Interviewer: An exposed tyrosine stands out on this target, on a helix right beside a cluster of acidic residues. The target is UPF0262 protein ENJ57_02930 from a Hyphomicrobiales bacterium, possibly one domain of it, and the binder is a small helical protein of 83 residues.
Target sequence: MTQNEYLADVILDEKSLSPASRDIMHERQMAIYDLLEENSFHVIGASGGPYILHLSAVENRLAFQISDEKGSFRHVILLSMTSFRKVIKEYFALLEVYFEAIRNASPSRIEAIDMGRRGIHDEGSEILKTRLEGKVEVDKATARRLFTLICALHWKP
Starting binder sequence: SKELHKKVSKVVLEIIAELEKQGAKTDDAKHRIQVRLVKKRMPGASKKLARKIRRIFMDAIHFGGDDPEEQFEIFLRNVGLLD

Predicted complex (target, then binder):
């Protein structure tokens, strides 16, 4: 891992993204903090990072607009959400159960939900790495956190 | 494991006290204080544990209504980090 190949910031284009409840806005915020805390993100063919990622929705696709901090390049990736549909649905089902369990102080359910979430994160991160292949390289931890953020962007009650 | 719980409890109480002292009122301000104090007070804790504590703390602020400190202690008990 080179020292400059990481996301320095993630900016959401709120106007293009699905409206979110207070609970989902919390999940978006947590996903961004987890992602930015420590990550590996390399744009293939770019002069180097650190990078700024702007996320916006364009019809049924998610747009990754990637630049360096100085604005010396701009790279756009459009990611179709079709292959994520199943894992996103599973993620939202567990998220709803998590919110209920944490409000009702149900320790055994919280532990079980955490185990299920790890499995969904593993599946979703592999789909994401495959879709980014040849364009962006990310390590496993970064893929998991980026997948969690993507799920939080597509929440529908 | 008792010594880890004691260390976690001490850091948690310091975070709560610092939040009250600085009068942090927004979720962003509370998050910045929590992140700073966890990094400062628990540099030797595993990254996995530190992230778990951070998530629980931010959940407690989010769900805790008028008493996020009480909610944080409840959530810590719910996941086995406090007795």
């Amino acid at each position: 891992m080179t020292q400059n190949e990481y996301l320095a910031d993630v900016i959401l284009d709120e106007k293009s993204l699905s409206p979110a409840s207070r609970d989902i806005m919390h999940e978006r915020q947590m996903a961004i903090y987890d992602l930015l805390e420590e990550n590996s993100f390399h744009v293939i063919g770019a002069s180097g990072g650190p990078y700024i990622l702007h996320l916006s929705a364009v019809e049924n696709r998610l747009a990754f607009q990637i630049s360096d901090e100085k604005g010396s390049f701009r790279h756009v990736i459009l990611l179709s959400m079709t292959s994520f549909r199943k894992v996103i649905k599973e993620y939202f089902a567990l998220l709803e159960v998590y919110f209920e369990a944490i409000r009702n102080a149900s320790p055994s359910r919280i532990e079980a939900i955490d185990m299920g979430r790890r499995g969904i994160h593993d599946e979703g991160s592999e789909i994401l790495k495959t879709r980014l292949e040849g364009k962006v390289e990310v390590d496993k931890a970064t893929a998991r956190r980026l997948f969690t953020l993507i799920c939080a962007l597509h929440w529908k009650p | 494991s008792k010594e880890l719980h004691k260390k976690v409890s001490k850091v948690v109480l310091e975070i709560i006290a610092e939040l009250e002292k600085q009068g942090a009122k927004t979720d962003d301000a509370k998050h910045r204080i929590q992140v700073r104090l966890v990094k400062k007070r628990m540099p030797g804790a595993s990254k996995k544990l530190a992230r778990k504590i951070r998530r629980i703390f931010m959940d407690a602020i989010h769900f805790g209504g008028d008493d996020p400190e009480e909610q944080f202690e409840i959530f810590l008990r719910n996941v086995g980090l406090l007795d």
What should a reader know before we discuss mutations?

Designer: That every structure and every binding effect here is a computer prediction, not a laboratory measurement. The tyrosine is target Tyr33, with Asp34, Glu37 and Glu38 of the target close by in sequence. Each mutant is compared with the template, meaning the best design so far. At the outset that is the starting binder, which has no reliable modelled pose, so its contacts can't be read.

Interviewer: Take R55H and D59L together, both on the binder's helix 3. How would the affinity compare with the template's?

Designer: Lower affinity than the template, by prediction. Neither version has a dependable pose, so the contacts offer no explanation. On paper, the pair weakens one positive charge and replaces a negative one with a greasy side chain, but the two effects can't be separated. The template stays as it was.

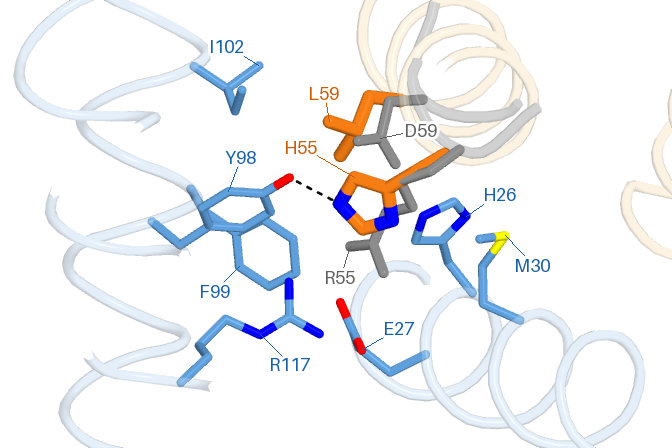
R55H and D59L on the binder, old side chains gray and new ones orange, near target residues (blue) including His26, Glu27, Tyr98 and Arg117. The close-ups each come from a single predicted structure, whose polar contacts are dashed; some don't hold up in repeat predictions, and the text doesn't count them.

Interviewer: Next, K47Y alone, also on helix 3. Is its effect on affinity positive, negative or null?

Designer: Negative, the model predicts. The mutation trades a flexible positive charge for an aromatic ring. With no trustworthy pose before or after, I can't tie the loss to any target residue. The starting binder remains the template.

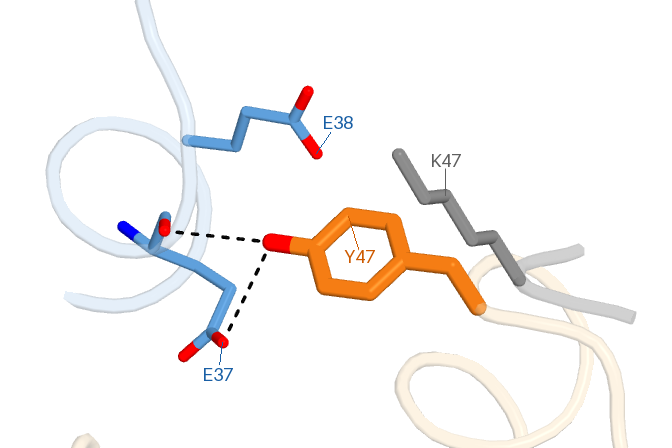
K47Y on the binder, with target residues Glu37 and Glu38.

Interviewer: Now D59F with F63D, which moves an aromatic ring from one helix 3 position to another. How would you characterise the effect on binding?

Designer: Unfavourable: binding is predicted to suffer. Again the contacts are unresolved on both sides, so neither mutation can be singled out. The template is unchanged.

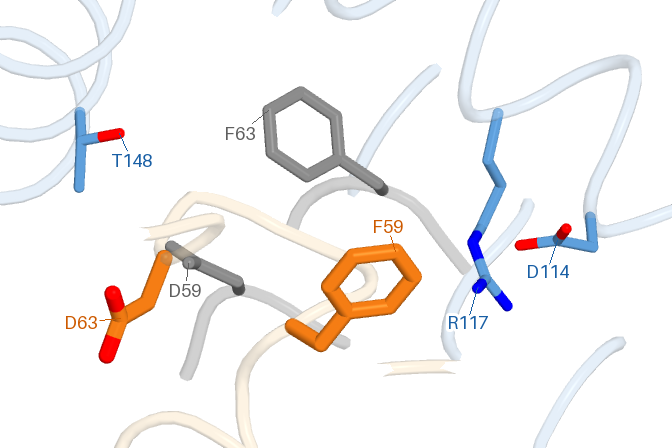
D59F and F63D, with the old binder laid onto the new pose, near target residues Asp114, Arg117 and Thr148.

Interviewer: On helix 2, D28Y turns an acid into an aromatic. Does the binder become less sticky toward the target?

Designer: No, about equally sticky, as far as the prediction goes. In the mutant's model, binder Tyr28 makes no lasting contact with the target, which fits a change that matters little. The mutation isn't carried forward.

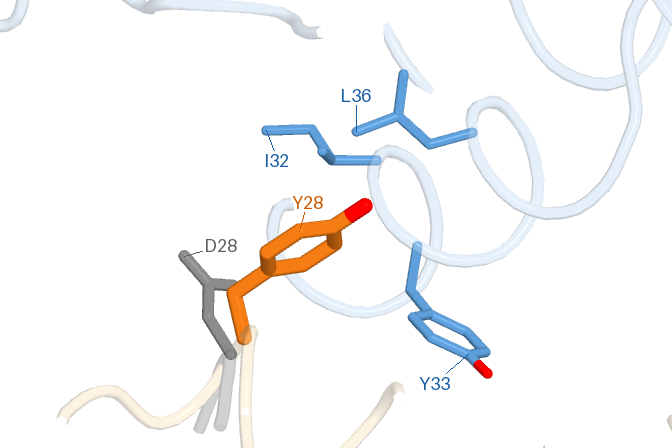
D28Y, with the old binder laid onto the new pose, near target residues Ile32, Tyr33 and Leu36.

Interviewer: One position earlier, D27Y is paired with E70L on helix 4. Stronger or weaker binding?

Designer: Much stronger, by prediction. Binder Tyr27 hydrogen-bonds to target His26 and lies against target His26, Gln29 and Tyr33. Leu70 has no stable target contact. An aromatic side chain plausibly suits that mixed polar and aromatic patch better than an acid does, though the mutations came together and the credit can't be divided. Both enter the template.

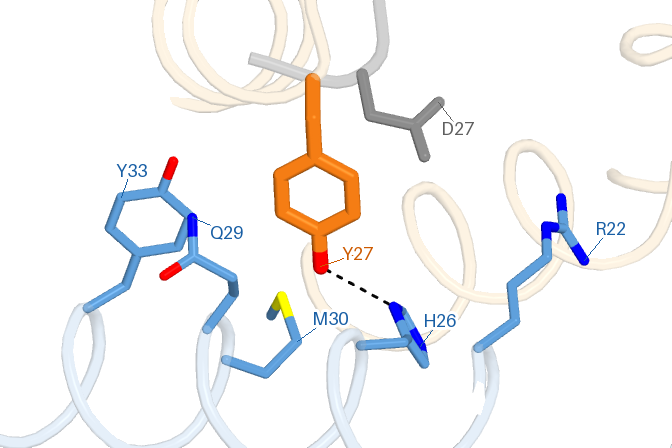
D27Y on the binder, with target residues Arg22, His26, Gln29, Met30 and Tyr33.

Interviewer: Then I56L on helix 3, a swap between two greasy side chains of equal size. What happens to binding?

Designer: Binding probably improves. Neither Ile56 nor Leu56 holds a contact with the target, so any benefit is presumably indirect. Elsewhere in the new model, binder Arg54 forms a salt bridge with target Asp34, and binder His62 hydrogen-bonds to target Arg22. Why this swap would bring those about, the contacts don't say. I56L joins the template.

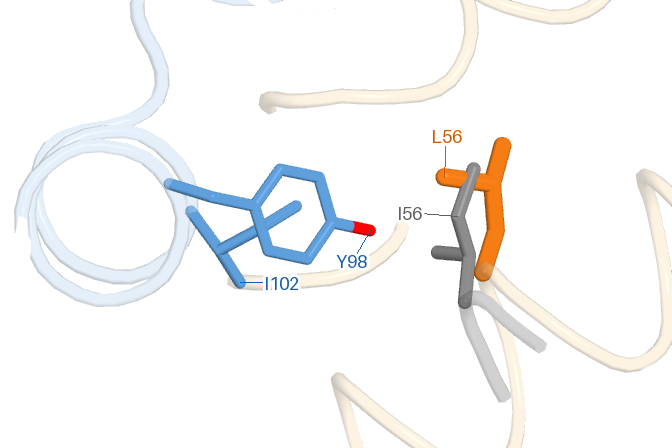
I56L on the binder, with target residues Tyr98 and Ile102.

Interviewer: R54Y and R77Y replace two arginines, one on helix 3 and one on helix 4. How would this mutant's affinity compare?

Designer: Far lower than the template's, in the prediction. In the template, Arg54 makes salt bridges with target Asp34 and Glu37, while Arg77 only grazes target Arg103 and Pro107. The mutant has no reliable pose. Tyrosine can't replace arginine's positive charge beside those acids, a likely part of the loss, but R77Y may contribute too. Both arginines stay.

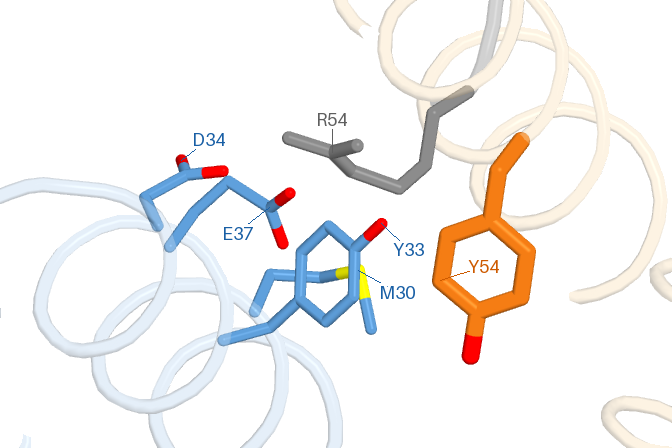
R54Y on the binder, with target residues Met30, Tyr33, Asp34 and Glu37.

Interviewer: F63D on helix 3, this time with R77V on helix 4. Positive, negative or null?

Designer: Strongly negative, according to the model. Template Phe63 rests against target Phe99, Ile102 and Arg103. Asp63 keeps only Arg103, now through a salt bridge as well, and Val77 touches target Ala105. Binder Arg55 picks up a salt bridge with target Asp34 as Arg54 loses its own. My inference is that one new charge pair doesn't repay the lost greasy contact, although R77V could share the blame. The template stands.

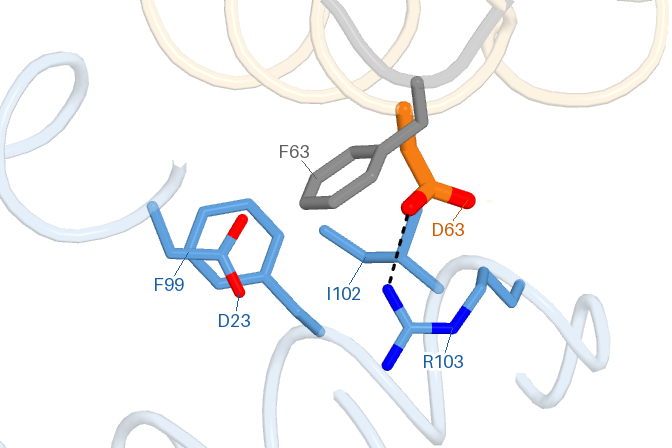
F63D on the binder, with target residues Asp23, Phe99, Ile102 and Arg103.

Interviewer: Y27L on helix 2 and D59P on helix 3. How would you characterise that pair?

Designer: Very unfavourable, by prediction. Template Tyr27 packs against target Gln29, Met30 and Tyr33 and hydrogen-bonds to the backbone of Met30. Template Asp59 hydrogen-bonds to target His26 and Tyr98. No dependable pose survives the change. Proline tends to disrupt helices, so D59P may well do harm beyond its lost contacts, but Y27L can't be cleared. Neither is kept.

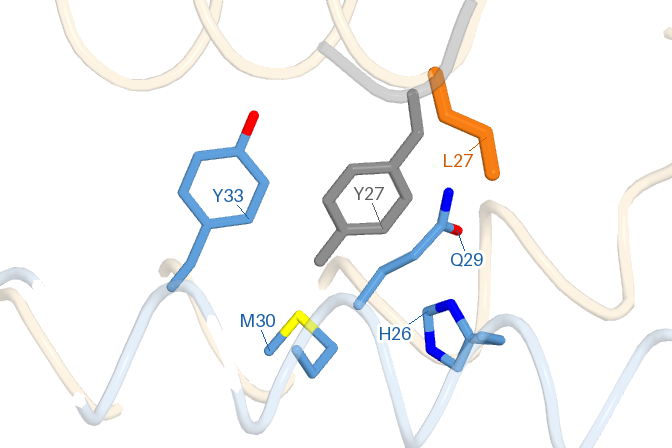
Y27L, with the mutant laid onto the earlier design's pose, near target residues His26, Gln29, Met30 and Tyr33.

Interviewer: H31N, alone, on helix 2. Does it make the binder less sticky?

Designer: Yes, much less sticky, the prediction says. Template His31 lies against target Tyr33, and the mutant has no reliable pose. Asparagine is smaller and lacks an aromatic ring, so it probably offers that tyrosine less. His31 stays in the template.

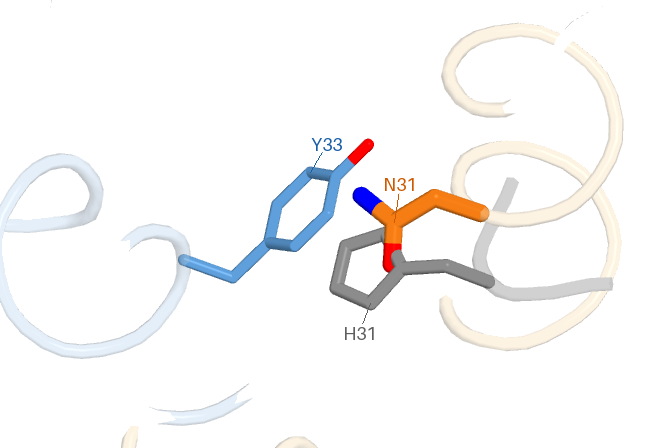
H31N, with the mutant laid onto the earlier design's pose, near target residue Tyr33.

Interviewer: At the same position, H31R, now joined by G80H on helix 4. Stronger or weaker?

Designer: Stronger, by prediction. Arg31 still packs against target Tyr33. Gly80 makes no stable contact, whereas His80 lies against target Pro107 and Glu111, hydrogen-bonding to Glu111 and to the backbone of Pro107. Binder Arg55 gains a salt bridge with target Asp34, though Tyr27 loses its contact with Tyr33. Giving glycine's bare position a polar side chain is a plausible source of the gain, but the pair can't be split. Both mutations enter the template.

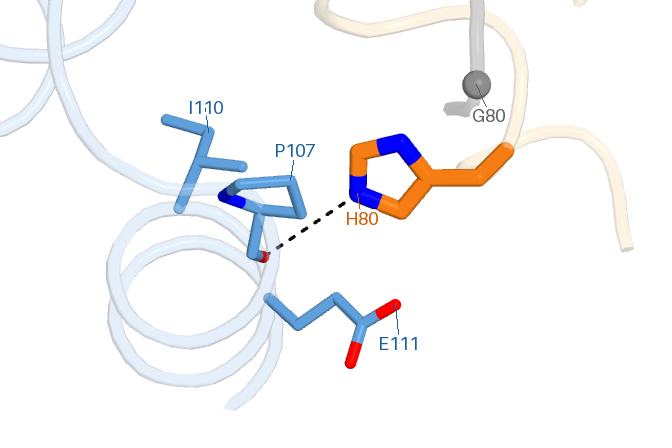
G80H on the binder, with target residues Pro107, Ile110 and Glu111.

Interviewer: On helix 3, M58L and D59N. What happens to binding?

Designer: It probably deteriorates badly. Template Met58 packs against target Met30, whereas Leu58 just brushes target His26. Asn59 keeps the hydrogen bonds to target His26 and Tyr98, and it removes a negative charge that sits near target Glu27. That relief evidently isn't enough here. Binder Arg77 also loses its contacts with target Asn104. The shorter reach of leucine may matter, but the two mutations remain entangled. The template holds.

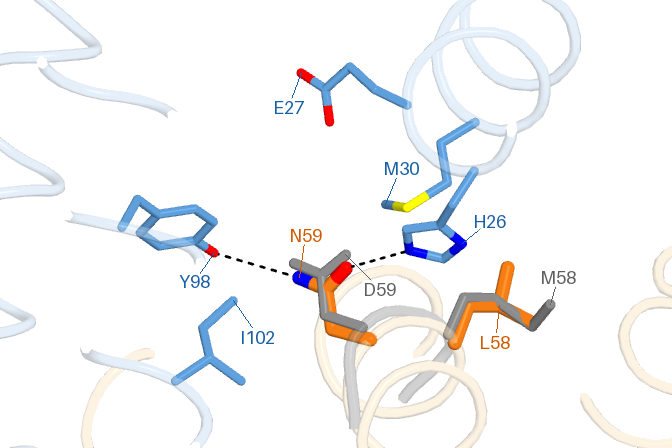
M58L and D59N on the binder, with target residues His26, Glu27, Met30, Tyr98 and Ile102.

Interviewer: V35L on helix 2 with R77D on helix 4. How would the affinity compare?

Designer: Much lower than the template's, in the model. Val35 hardly meets target Tyr33, and Leu35 has no lasting contact. Template Arg77 hydrogen-bonds to the backbones of target Arg103, Asn104 and Ala105, while Asp77 only packs on Ala105. The shorter, oppositely charged side chain likely accounts for much of the loss, though V35L is not ruled out. Neither mutation is kept.

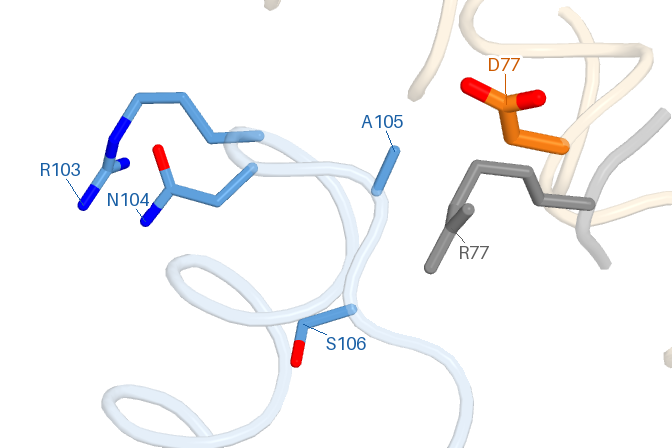
R77D on the binder, with target residues Arg103, Asn104, Ala105 and Ser106.

Interviewer: L81K, by itself, near the end of helix 4. Positive, negative or null?

Designer: Negative, by prediction. Template Leu81 packs against target Glu111 and Asp114. Lys81 forms a salt bridge with Asp114, as its charge would suggest, yet binder Arg77 loses hydrogen bonds to the backbones of target Asn104 and Ala105. The new charge pair apparently doesn't cover the losses. Leu81 stays.

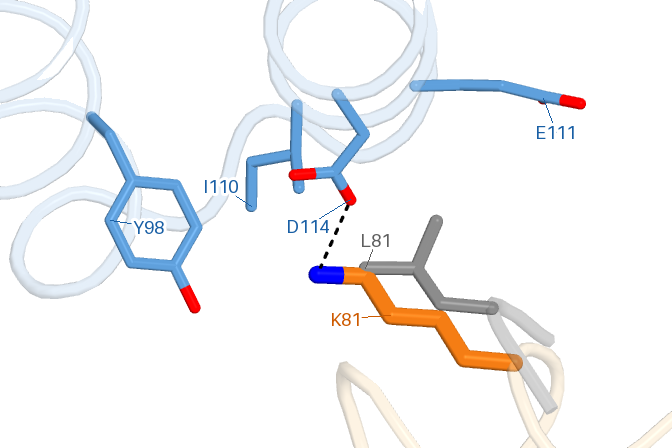
L81K on the binder, with target residues Tyr98, Ile110, Glu111 and Asp114.

Interviewer: R31N on helix 2 and M58L on helix 3. How would you characterise this one?

Designer: Unfavourable: binding is expected to suffer. Asn31 still touches target Tyr33, and Leu58 reaches both Met30 and Tyr33 of the target, so the direct contacts don't explain the drop. Elsewhere, binder Arg55 loses its salt bridge with target Asp34, which may be part of it. The template is unchanged.

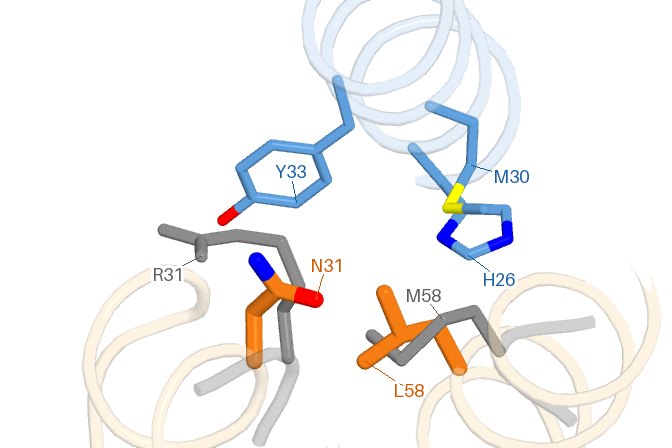
R31N and M58L on the binder, with target residues His26, Met30 and Tyr33.

Interviewer: D59N again, now with N78H on helix 4. Is the binder less sticky?

Designer: No, about equally sticky, by prediction. Asn59 keeps its hydrogen bond to target His26 but loses Tyr98 and Ile102. His78 gives up a hydrogen bond to the backbone of target Ile102 and packs on Ile102 and Ile110 instead. Gains and losses seem to balance. The pair isn't carried forward.

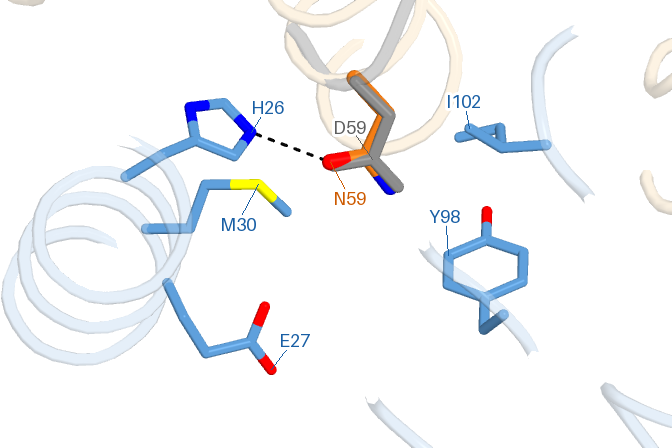
D59N on the binder, with target residues His26, Glu27, Met30, Tyr98 and Ile102.

Interviewer: So which design ends up as the overall best?

Designer: The template carrying D27Y, E70L, I56L, H31R and G80H. It is predicted to bind far better than the starting binder, and its modelled pose is a confident one.
Final binder sequence: SKELHKKVSKVVLEIIAELEKQGAKTYDAKRRIQVRLVKKRMPGASKKLARKIRRLFMDAIHFGGDDPELQFEIFLRNVHLLD

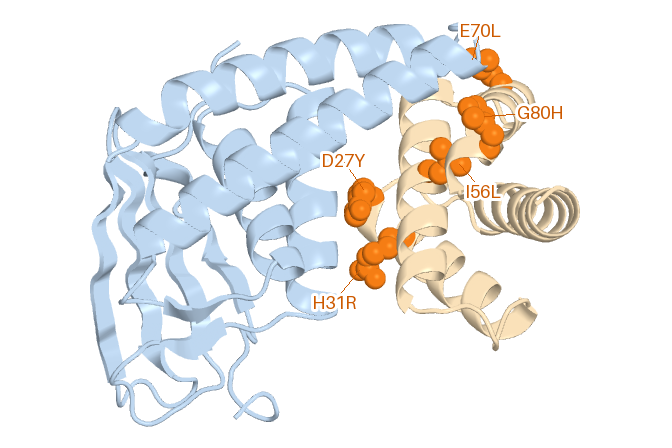
The whole final complex, target pale blue and binder pale orange, with the side chains that differ from the start as orange spheres.

Interviewer: What, then, does this target want from a binder?

Designer: The predictions favor three helices with different jobs. On helix 2, position 27 suits an aromatic such as tyrosine, and position 31 a side chain that covers target Tyr33. Histidine and arginine both serve there, while asparagine fares worse, once on its own.

Helix 3 needs positive charge facing the target's acids: Arg51 pairs with Glu37 and Glu38, Arg54 with Asp34 and Glu37, and Arg55 with Asp34. It also needs Met58 against target Met30, and a greasy aromatic at 63 against target Phe99 and Ile102. Position 59 wants a polar side chain that reaches target His26. Asparagine holds level in one pairing but not in another, and leucine, phenylalanine and proline all appear in weaker mutants.

On helix 4, Arg77 grips the target backbone from Arg103 to Ala105, His80 meets Pro107 and Glu111, and position 81 should stay greasy.

Avoid an acid at 63 or 77, lysine at 81, and proline within helix 3. Much of this rests on paired mutations, so only the verdicts on H31N, L81K, K47Y, I56L and D28Y belong to a single change, and even those are predictions.